# Fitting a minibinder to a YtzH-like protein

The binder in this study covers a mostly helical surface of a YtzH-like protein from Bacillaceae. Acidic side chains cluster in one part, beside a small polar loop. Elsewhere lie the target's hydrophobic N-terminus and a helix bearing glutamine and arginine.

The target sequence: MPLDYSHQMGVLKDILSDHQLDCCGTASECAQVGRLIESMLANSTTNERLKDTLHHIYAYTQTAKDCPDLNQHIHTNQQNLSQWVNDLSTLS

The starting minibinder, 67 residues long: SPRYYNLTEEQKKELFKKLKSGKIKTLDDFKKFFEENDILYREKQIQRIFRPAVEVDISFEDLELLL

Structure prediction before any mutation:
Amino acid sequence: MPLDYSHQMGVLKDILSDHQLDCCGTASECAQVGRLIESMLANSTTNERLKDTLHHIYAYTQTAKDCPDLNQHIHTNQQNLSQWVNDLSTLS
Amino acid sequence: SPRYYNLTEEQKKELFKKLKSGKIKTLDDFKKFFEENDILYREKQIQRIFRPAVEVDISFEDLELLL
Repeated sequence: MPLDYSHQMGVLKDILSDHQLDCCGTASECAQVGRLIESMLANSTTNERLKDTLHHIYAYTQTAKDCPDLNQHIHTNQQNLSQWVNDLSTLS
Repeated sequence: SPRYYNLTEEQKKELFKKLKSGKIKTLDDFKKFFEENDILYREKQIQRIFRPAVEVDISFEDLELLL
């Protein structure tokens, strides 16, 4: 049984929620979020409204890889992270 | 302080083999693998990947999504 969409979404939401709550994270976690989103966007069954949220999160993670202070980047985006986790929960 | 794991391709393949053979079955087995290979990890990170990796017959590509 391959890793299904529900598992991928669960990992994605867990990482984003932890970043929002802890106001800290790692570049490795941001890279993992990027890979999960790429996989979800490649899936033809992904909800179109959800794709908008996934693109915003993706852009956030791509900025994070170039950021000299990742924890400050997370802090600046705490409201976005909270909204994205909520959207992922309601739109999926 | 930095928290991350960064497995080499060889370490990913070894992990995959141990999962498929059943040599890694418990959360402690997972942690022991990381510790024996000097891989830094967060408890939350291991917990996220453990259940899918053990309960689902995942592919190597799917394992890479969890790492």

Every structure and binding change here is computed by a model, not measured. Each candidate applies script-chosen replacements to the running best, initially the starting design. Residues belong to the binder unless marked as the target's.

## The acidic patch and the target's N-terminus

The first candidate combines Arg48Glu and Glu64Met. Arg48 lies against target Asp14 and Ile15 and forms salt bridges with target Asp18 and Glu29, while Glu64 grazes target Arg35. The prediction is that binding weakens, so the starting design stays. No reliable bound arrangement emerges, but a glutamate among acids would probably be repelled.

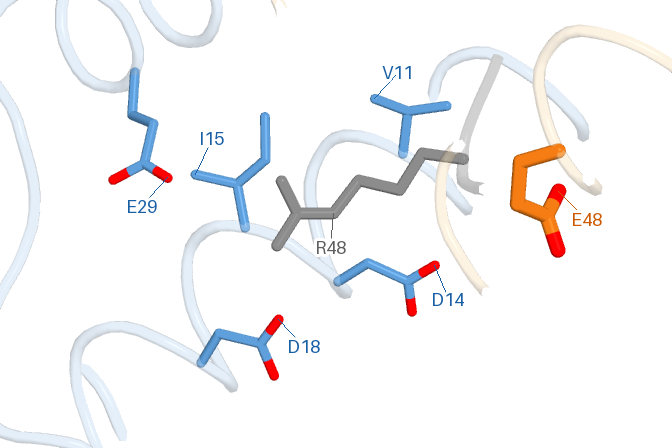
Arg48Glu, with the old side chain gray, the new one orange, and target residues including Asp14, Asp18 and Glu29 blue. Here and below, any dashes link polar atoms that lie close in one sampled model; the discussion ignores those that don't recur across predictions.

Next come Tyr41Trp and Ile58Leu, both in loops. Tyr41 has no stable contact, and Ile58 rests on target Leu3. The computed effect is favorable, and both replacements are kept. Leu58 holds the same contact, Trp41 brushes target Ser28 and Gln32, and Gln45 gains a hydrogen bond to that glutamine. The larger ring may help seat this region, though some packing is lost elsewhere.

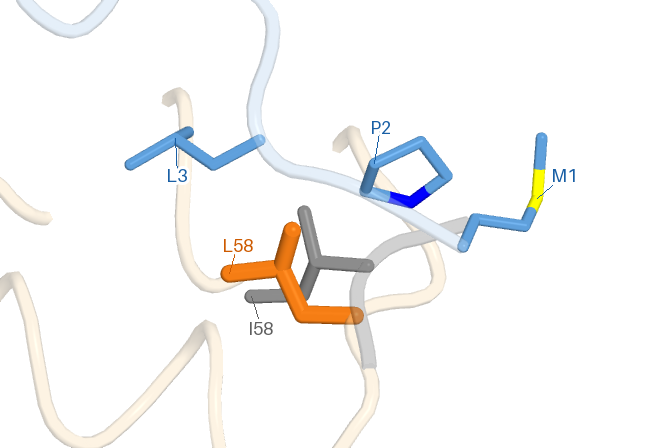
Ile58Leu beside target Met1, Pro2 and Leu3.

Asp57Thr and Leu67Ala alter loop residues whose backbones hydrogen-bond to target Met1 and Arg35, respectively. Under this variant, interaction is predicted to be strongly disfavored, and it is dropped. The model cannot place the binder with confidence, leaving the cause unclear.

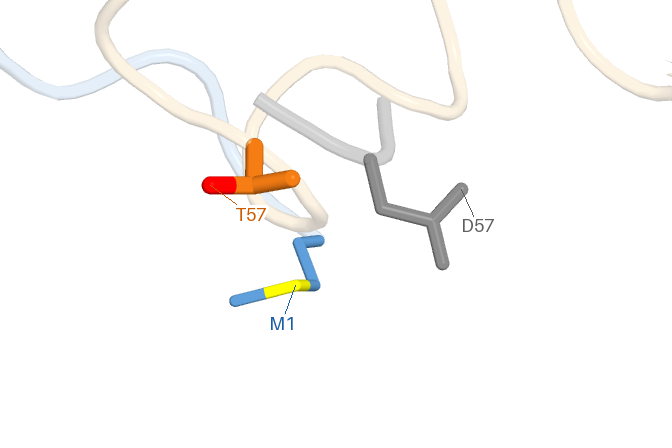
Asp57Thr near target Met1, with the variant laid onto the earlier design's pose.

## Around the target's Ser28, Leu3 and Arg35

Tyr5Glu comes with Leu40Ala. Tyr5 skims target Ser28, while Leu40 has no lasting partner. With both adopted, the target is expected to be held more tightly, making this the running best. Glu5 only brushes target Ala27 and Ser28, but Arg48 gains a salt bridge to target Asp14, and Gln45 shifts its hydrogen bond to target Thr26. The benefit may be indirect.

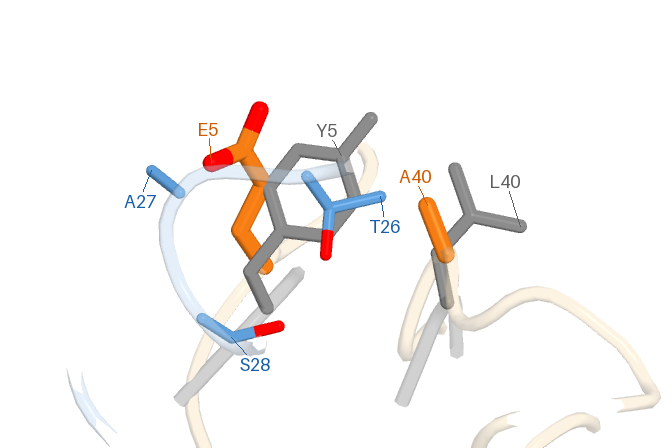
Tyr5Glu and Leu40Ala, with target Thr26, Ala27 and Ser28.

The binder is then changed by Pro52Val and Glu64Lys. Pro52, in helix 3, grazes target Leu3, and Glu64's backbone bonds to target Arg35. What follows is a predicted enhancement, and both carry forward. Val52 lightly meets target Leu3 and Val11, and Leu66 now also packs against that valine. Removing proline may steady the helix, though lysine's faint contact with target Arg35 explains little.

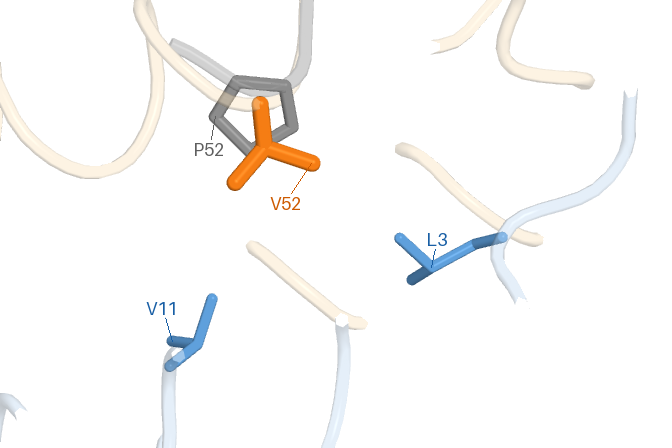
Pro52Val beside target Leu3 and Val11.

Lys25Ser alters a residue without stable contact, and Leu67Phe one whose backbone bonds to target Arg35. The model suggests binding is essentially unchanged, so the running best stands. Phe67 only skims that arginine, while Lys64's backbone picks up a bond to it, perhaps compensating.

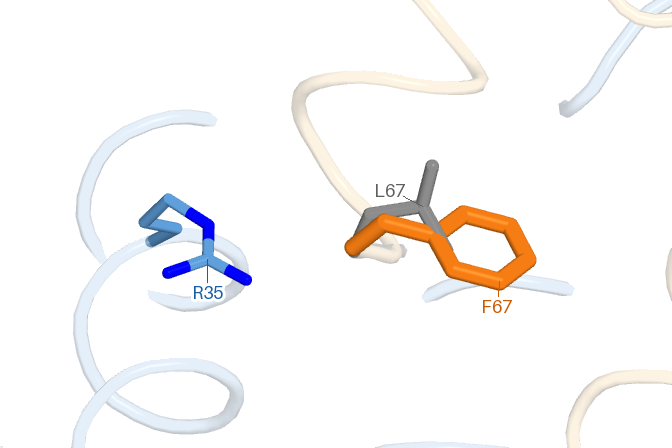
Leu67Phe beside target Arg35.

Asn6Ser accompanies Leu66Phe. Asn6 grazes target Ser28, while Leu66, in helix 4, sits against target Leu3 and Val11 with its backbone bonded to target Gln32. The computed effect is about nil, and neither is kept. Phe66 also reaches target Gln8 and Leu36, but hydrogen bonds disappear here and nearby, possibly cancelling the extra packing.

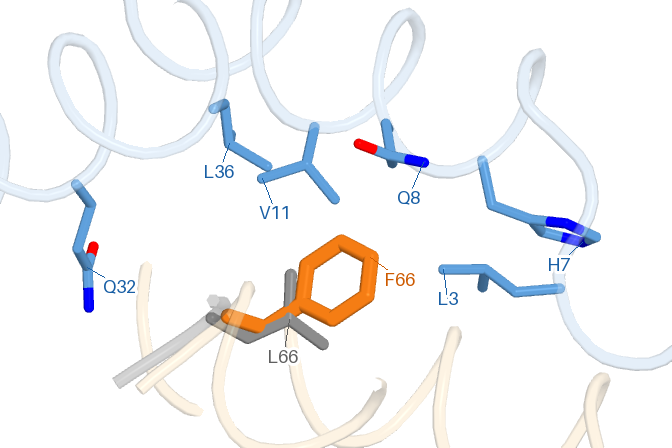
Leu66Phe among target Leu3, Gln8, Val11 and Leu36.

Leu66Lys replaces the same leucine, alongside Asp57Glu, where the aspartate now only brushes target Met1. Modelled interaction is heavily disfavored, and the candidate is discarded. There is no dependable structure to inspect, but burying a charge against hydrophobic residues is a plausible cost.

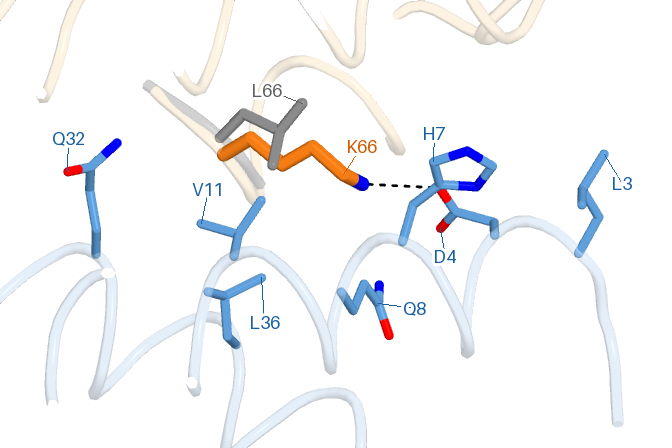
Leu66Lys among target Leu3, Val11, Gln32 and Leu36.

## Helix 3 and the loop before it

Glu5Leu, Arg42Met and Arg48Phe arrive together. Glu5 skims target Ala27 and Ser28. Arg42 pairs with target Asp22 and Glu29, and Arg48 with target Asp18. Should these be adopted, the target is predicted to be held far more weakly, so they are not. The binder's placement is uncertain, but losing both positive charges probably deprives the acidic patch of partners.

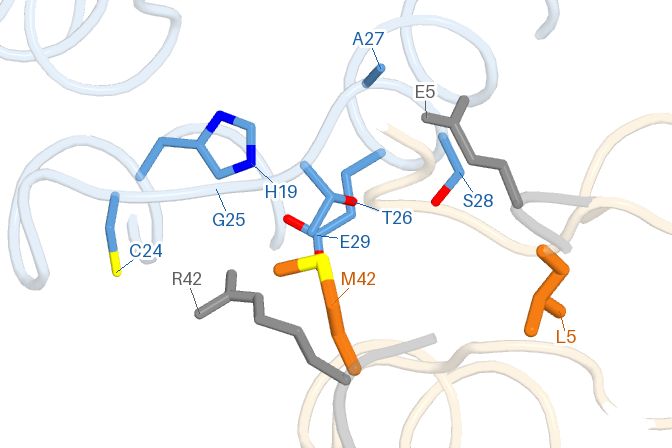
Arg42Met and Glu5Leu near target Thr26, Ser28 and Glu29, with the variant laid onto the earlier design's pose.

Glu5Leu returns with Ile49Gln, whose original isoleucine lightly touches target Gln32. The result is a predicted impairment, and neither stays. Gln49 hydrogen-bonds to that glutamine, Trp41 bonds to target Ser28, and Leu5 retains glutamate's faint contacts. These changes do not explain the decline.

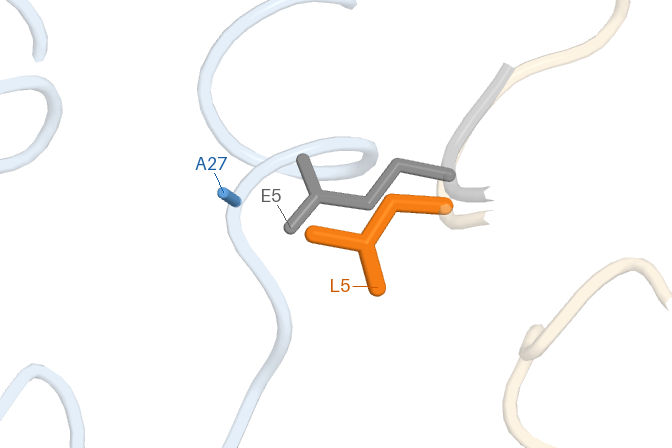
Glu5Leu beside target Ala27.

Arg42Met, Arg48Ser and Leu66Ile replace both salt-bridging arginines and the leucine against target Leu3 and Val11. The expectation is much weaker binding, so the running best holds. Met42 rests on target Asp18, Ser48 hydrogen-bonds to target Asp14, and Ile66 loses target Val11. Neutral contacts seem a poor substitute for charge pairing.

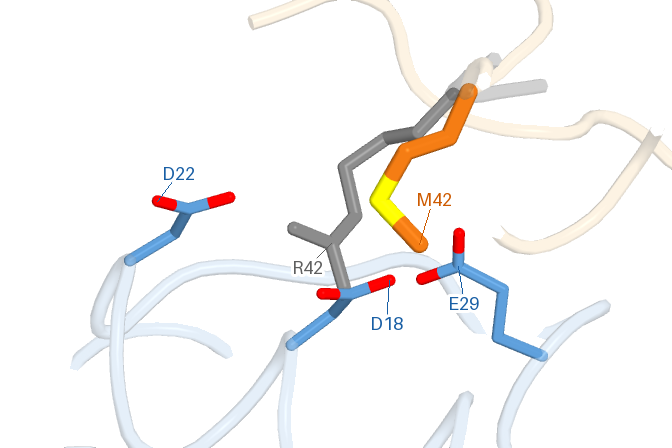
Arg42Met near target Asp18, Asp22 and Glu29, with the old binder laid onto the new pose.

Gln45Arg is paired with Leu67Met. Gln45 hydrogen-bonds to target Ser28 and Gln32 and lies against target Glu29, while Leu67's backbone bonds to target Arg35. The computed effect is roughly neutral, and neither is retained. Both new residues preserve those contacts, which may be why little changes.

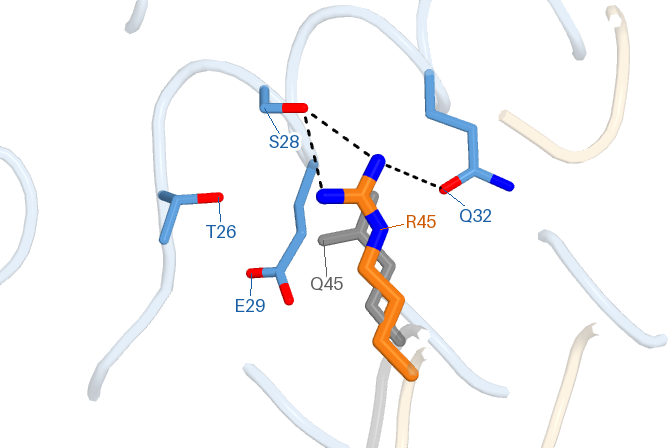
Gln45Arg among target Thr26, Ser28, Glu29 and Gln32.

## Helix 4 and neighboring contacts

Asp62Gly and Leu67Arg follow. Asp62 sits against target Leu3 and hydrogen-bonds to its backbone, while Leu67 has its bond to target Arg35. Under this variant, interaction is expected to be sharply disfavored, and it is set aside. Gly62 loses the hydrogen bond, and Arg67 brings positive charge close to the target's arginine. Either could hurt, as could glycine loosening the helix.

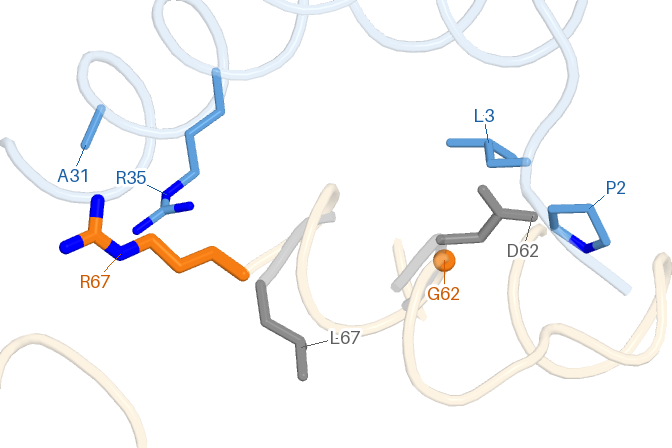
Leu67Arg and Asp62Gly, with target Pro2, Leu3, Ala31 and Arg35.

Ile49Ser and Lys64Asn replace residues that just reach target Gln32 and Arg35, respectively. The target is predicted to be held about equally tightly, leaving the running best in place. Ser49 remains marginal, and Asn64 gains a backbone bond to target Arg35 as Leu65 loses its own, apparently an even trade.

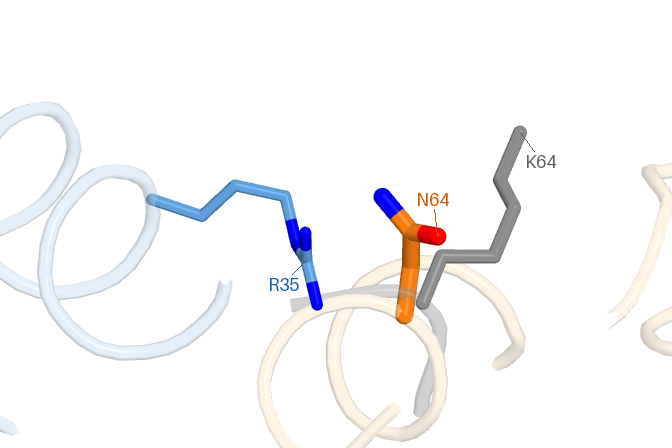
Lys64Asn beside target Arg35.

## Across the interface

Arg48Glu and Leu66Ile change the arginine contacting target Ile15 and Asp18 and the leucine contacting target Leu3 and Val11. A large predicted impairment follows, and both are rejected. Glu48 sits near the like-charged target Asp14, while Ile66 keeps its backbone bond but loses its packing. Repulsion and poorer fit may both contribute.

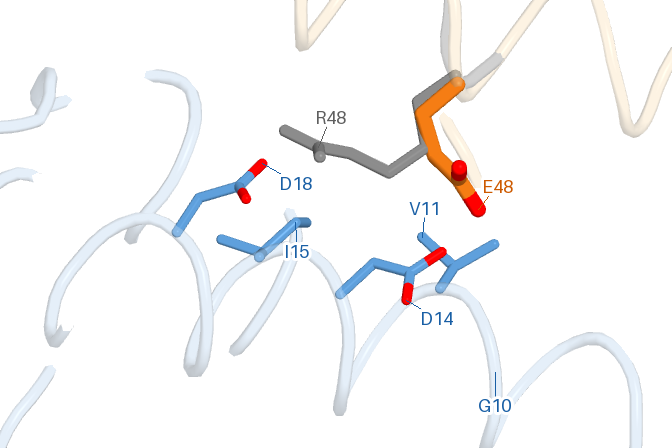
Arg48Glu among target Val11, Asp14, Ile15 and Asp18.

Tyr4Glu and Asp38Gly alter loop residues without stable contacts, joined by Leu67Phe at the backbone link to target Arg35. The prediction is that binding strengthens, and this becomes the running best. Glu4 and Gly38 remain unengaged and Phe67 only grazes the arginine, but Glu5 now hydrogen-bonds to the side chain and backbone of target Ser28. A resettled loop may explain the gain, though no single replacement can be credited.

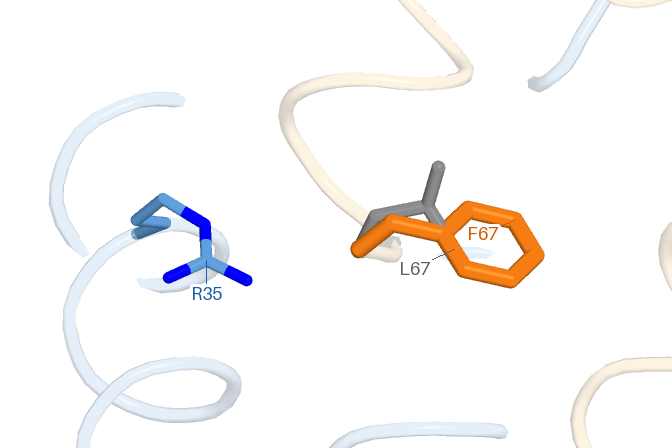
Leu67Phe next to target Arg35.

Glu5Asn, Asn6Gly and Arg48Tyr come next. Glu5 bonds to target Ala27 and Ser28, Asn6 brushes that serine, and Arg48 pairs with target Asp18. The computed effect is strongly unfavorable, and none is kept. Asn5 bonds instead to target Thr26 and Glu29, Tyr48 moves to target His7, Gly10 and Val11, and Lys44 loses its salt bridge to target Asp22. Weaker charge pairing probably lets the binder shift.

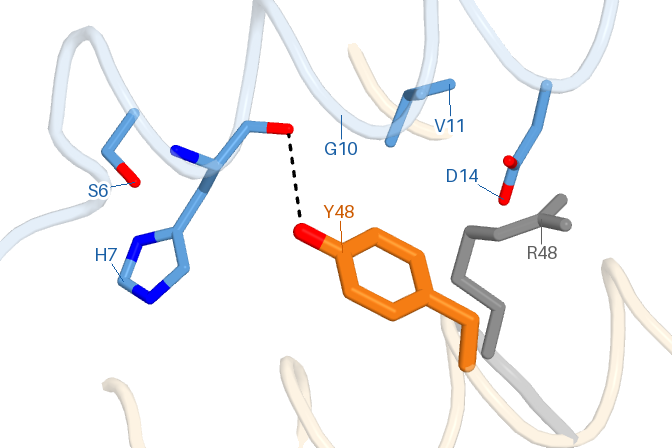
Arg48Tyr near target His7, Gly10 and Val11, with the old binder laid onto the new pose.

## The whole interface

The overall best carries Tyr4Glu, Tyr5Glu, Asp38Gly, Leu40Ala, Tyr41Trp, Pro52Val, Ile58Leu, Glu64Lys and Leu67Phe. It is predicted to bind far better than the start, with a confidently modelled interface.

Its sequence: SPREENLTEEQKKELFKKLKSGKIKTLDDFKKFFEENGIAWREKQIQRIFRVAVEVDLSFEDLKLLF

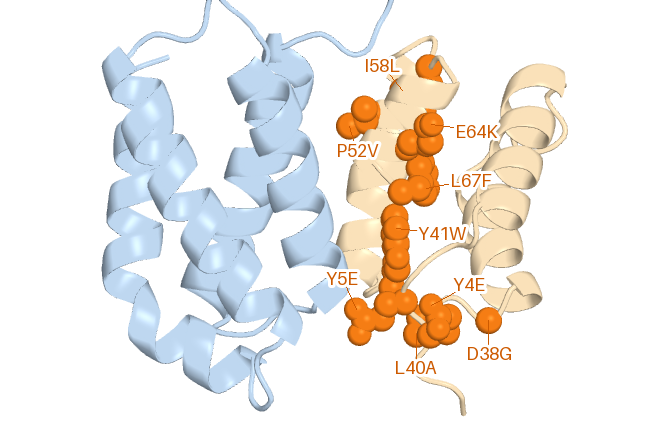
The final complex, with the target pale blue, the binder pale orange and side chains that differ from the start as orange spheres.

The predictions favor positive side chains facing the target's acidic patch: Arg42, Lys44 and especially Arg48. Every candidate replacing Arg48 fares worse, although each also changes something else. Nearby, they favor hydrogen bonding from Glu5 to target Ala27 and Ser28, and from glutamine or arginine at position 45 to target Gln32, which Trp41 also rests against.

Around the target's N-terminus, the favored design places hydrophobic Val56 and Leu66, along with Asp57 and Asp62, while Leu65 lies against target Arg35 and Ser39. Phenylalanine appears tolerated at position 66, as do phenylalanine and methionine at 67.

Because replacements come in groups, the warnings are inferences. The predictions argue against acidic or neutral residues at 48, methionine at 42, lysine or isoleucine at 66, alanine or arginine at 67, and giving up Glu5, Asp57 or Asp62.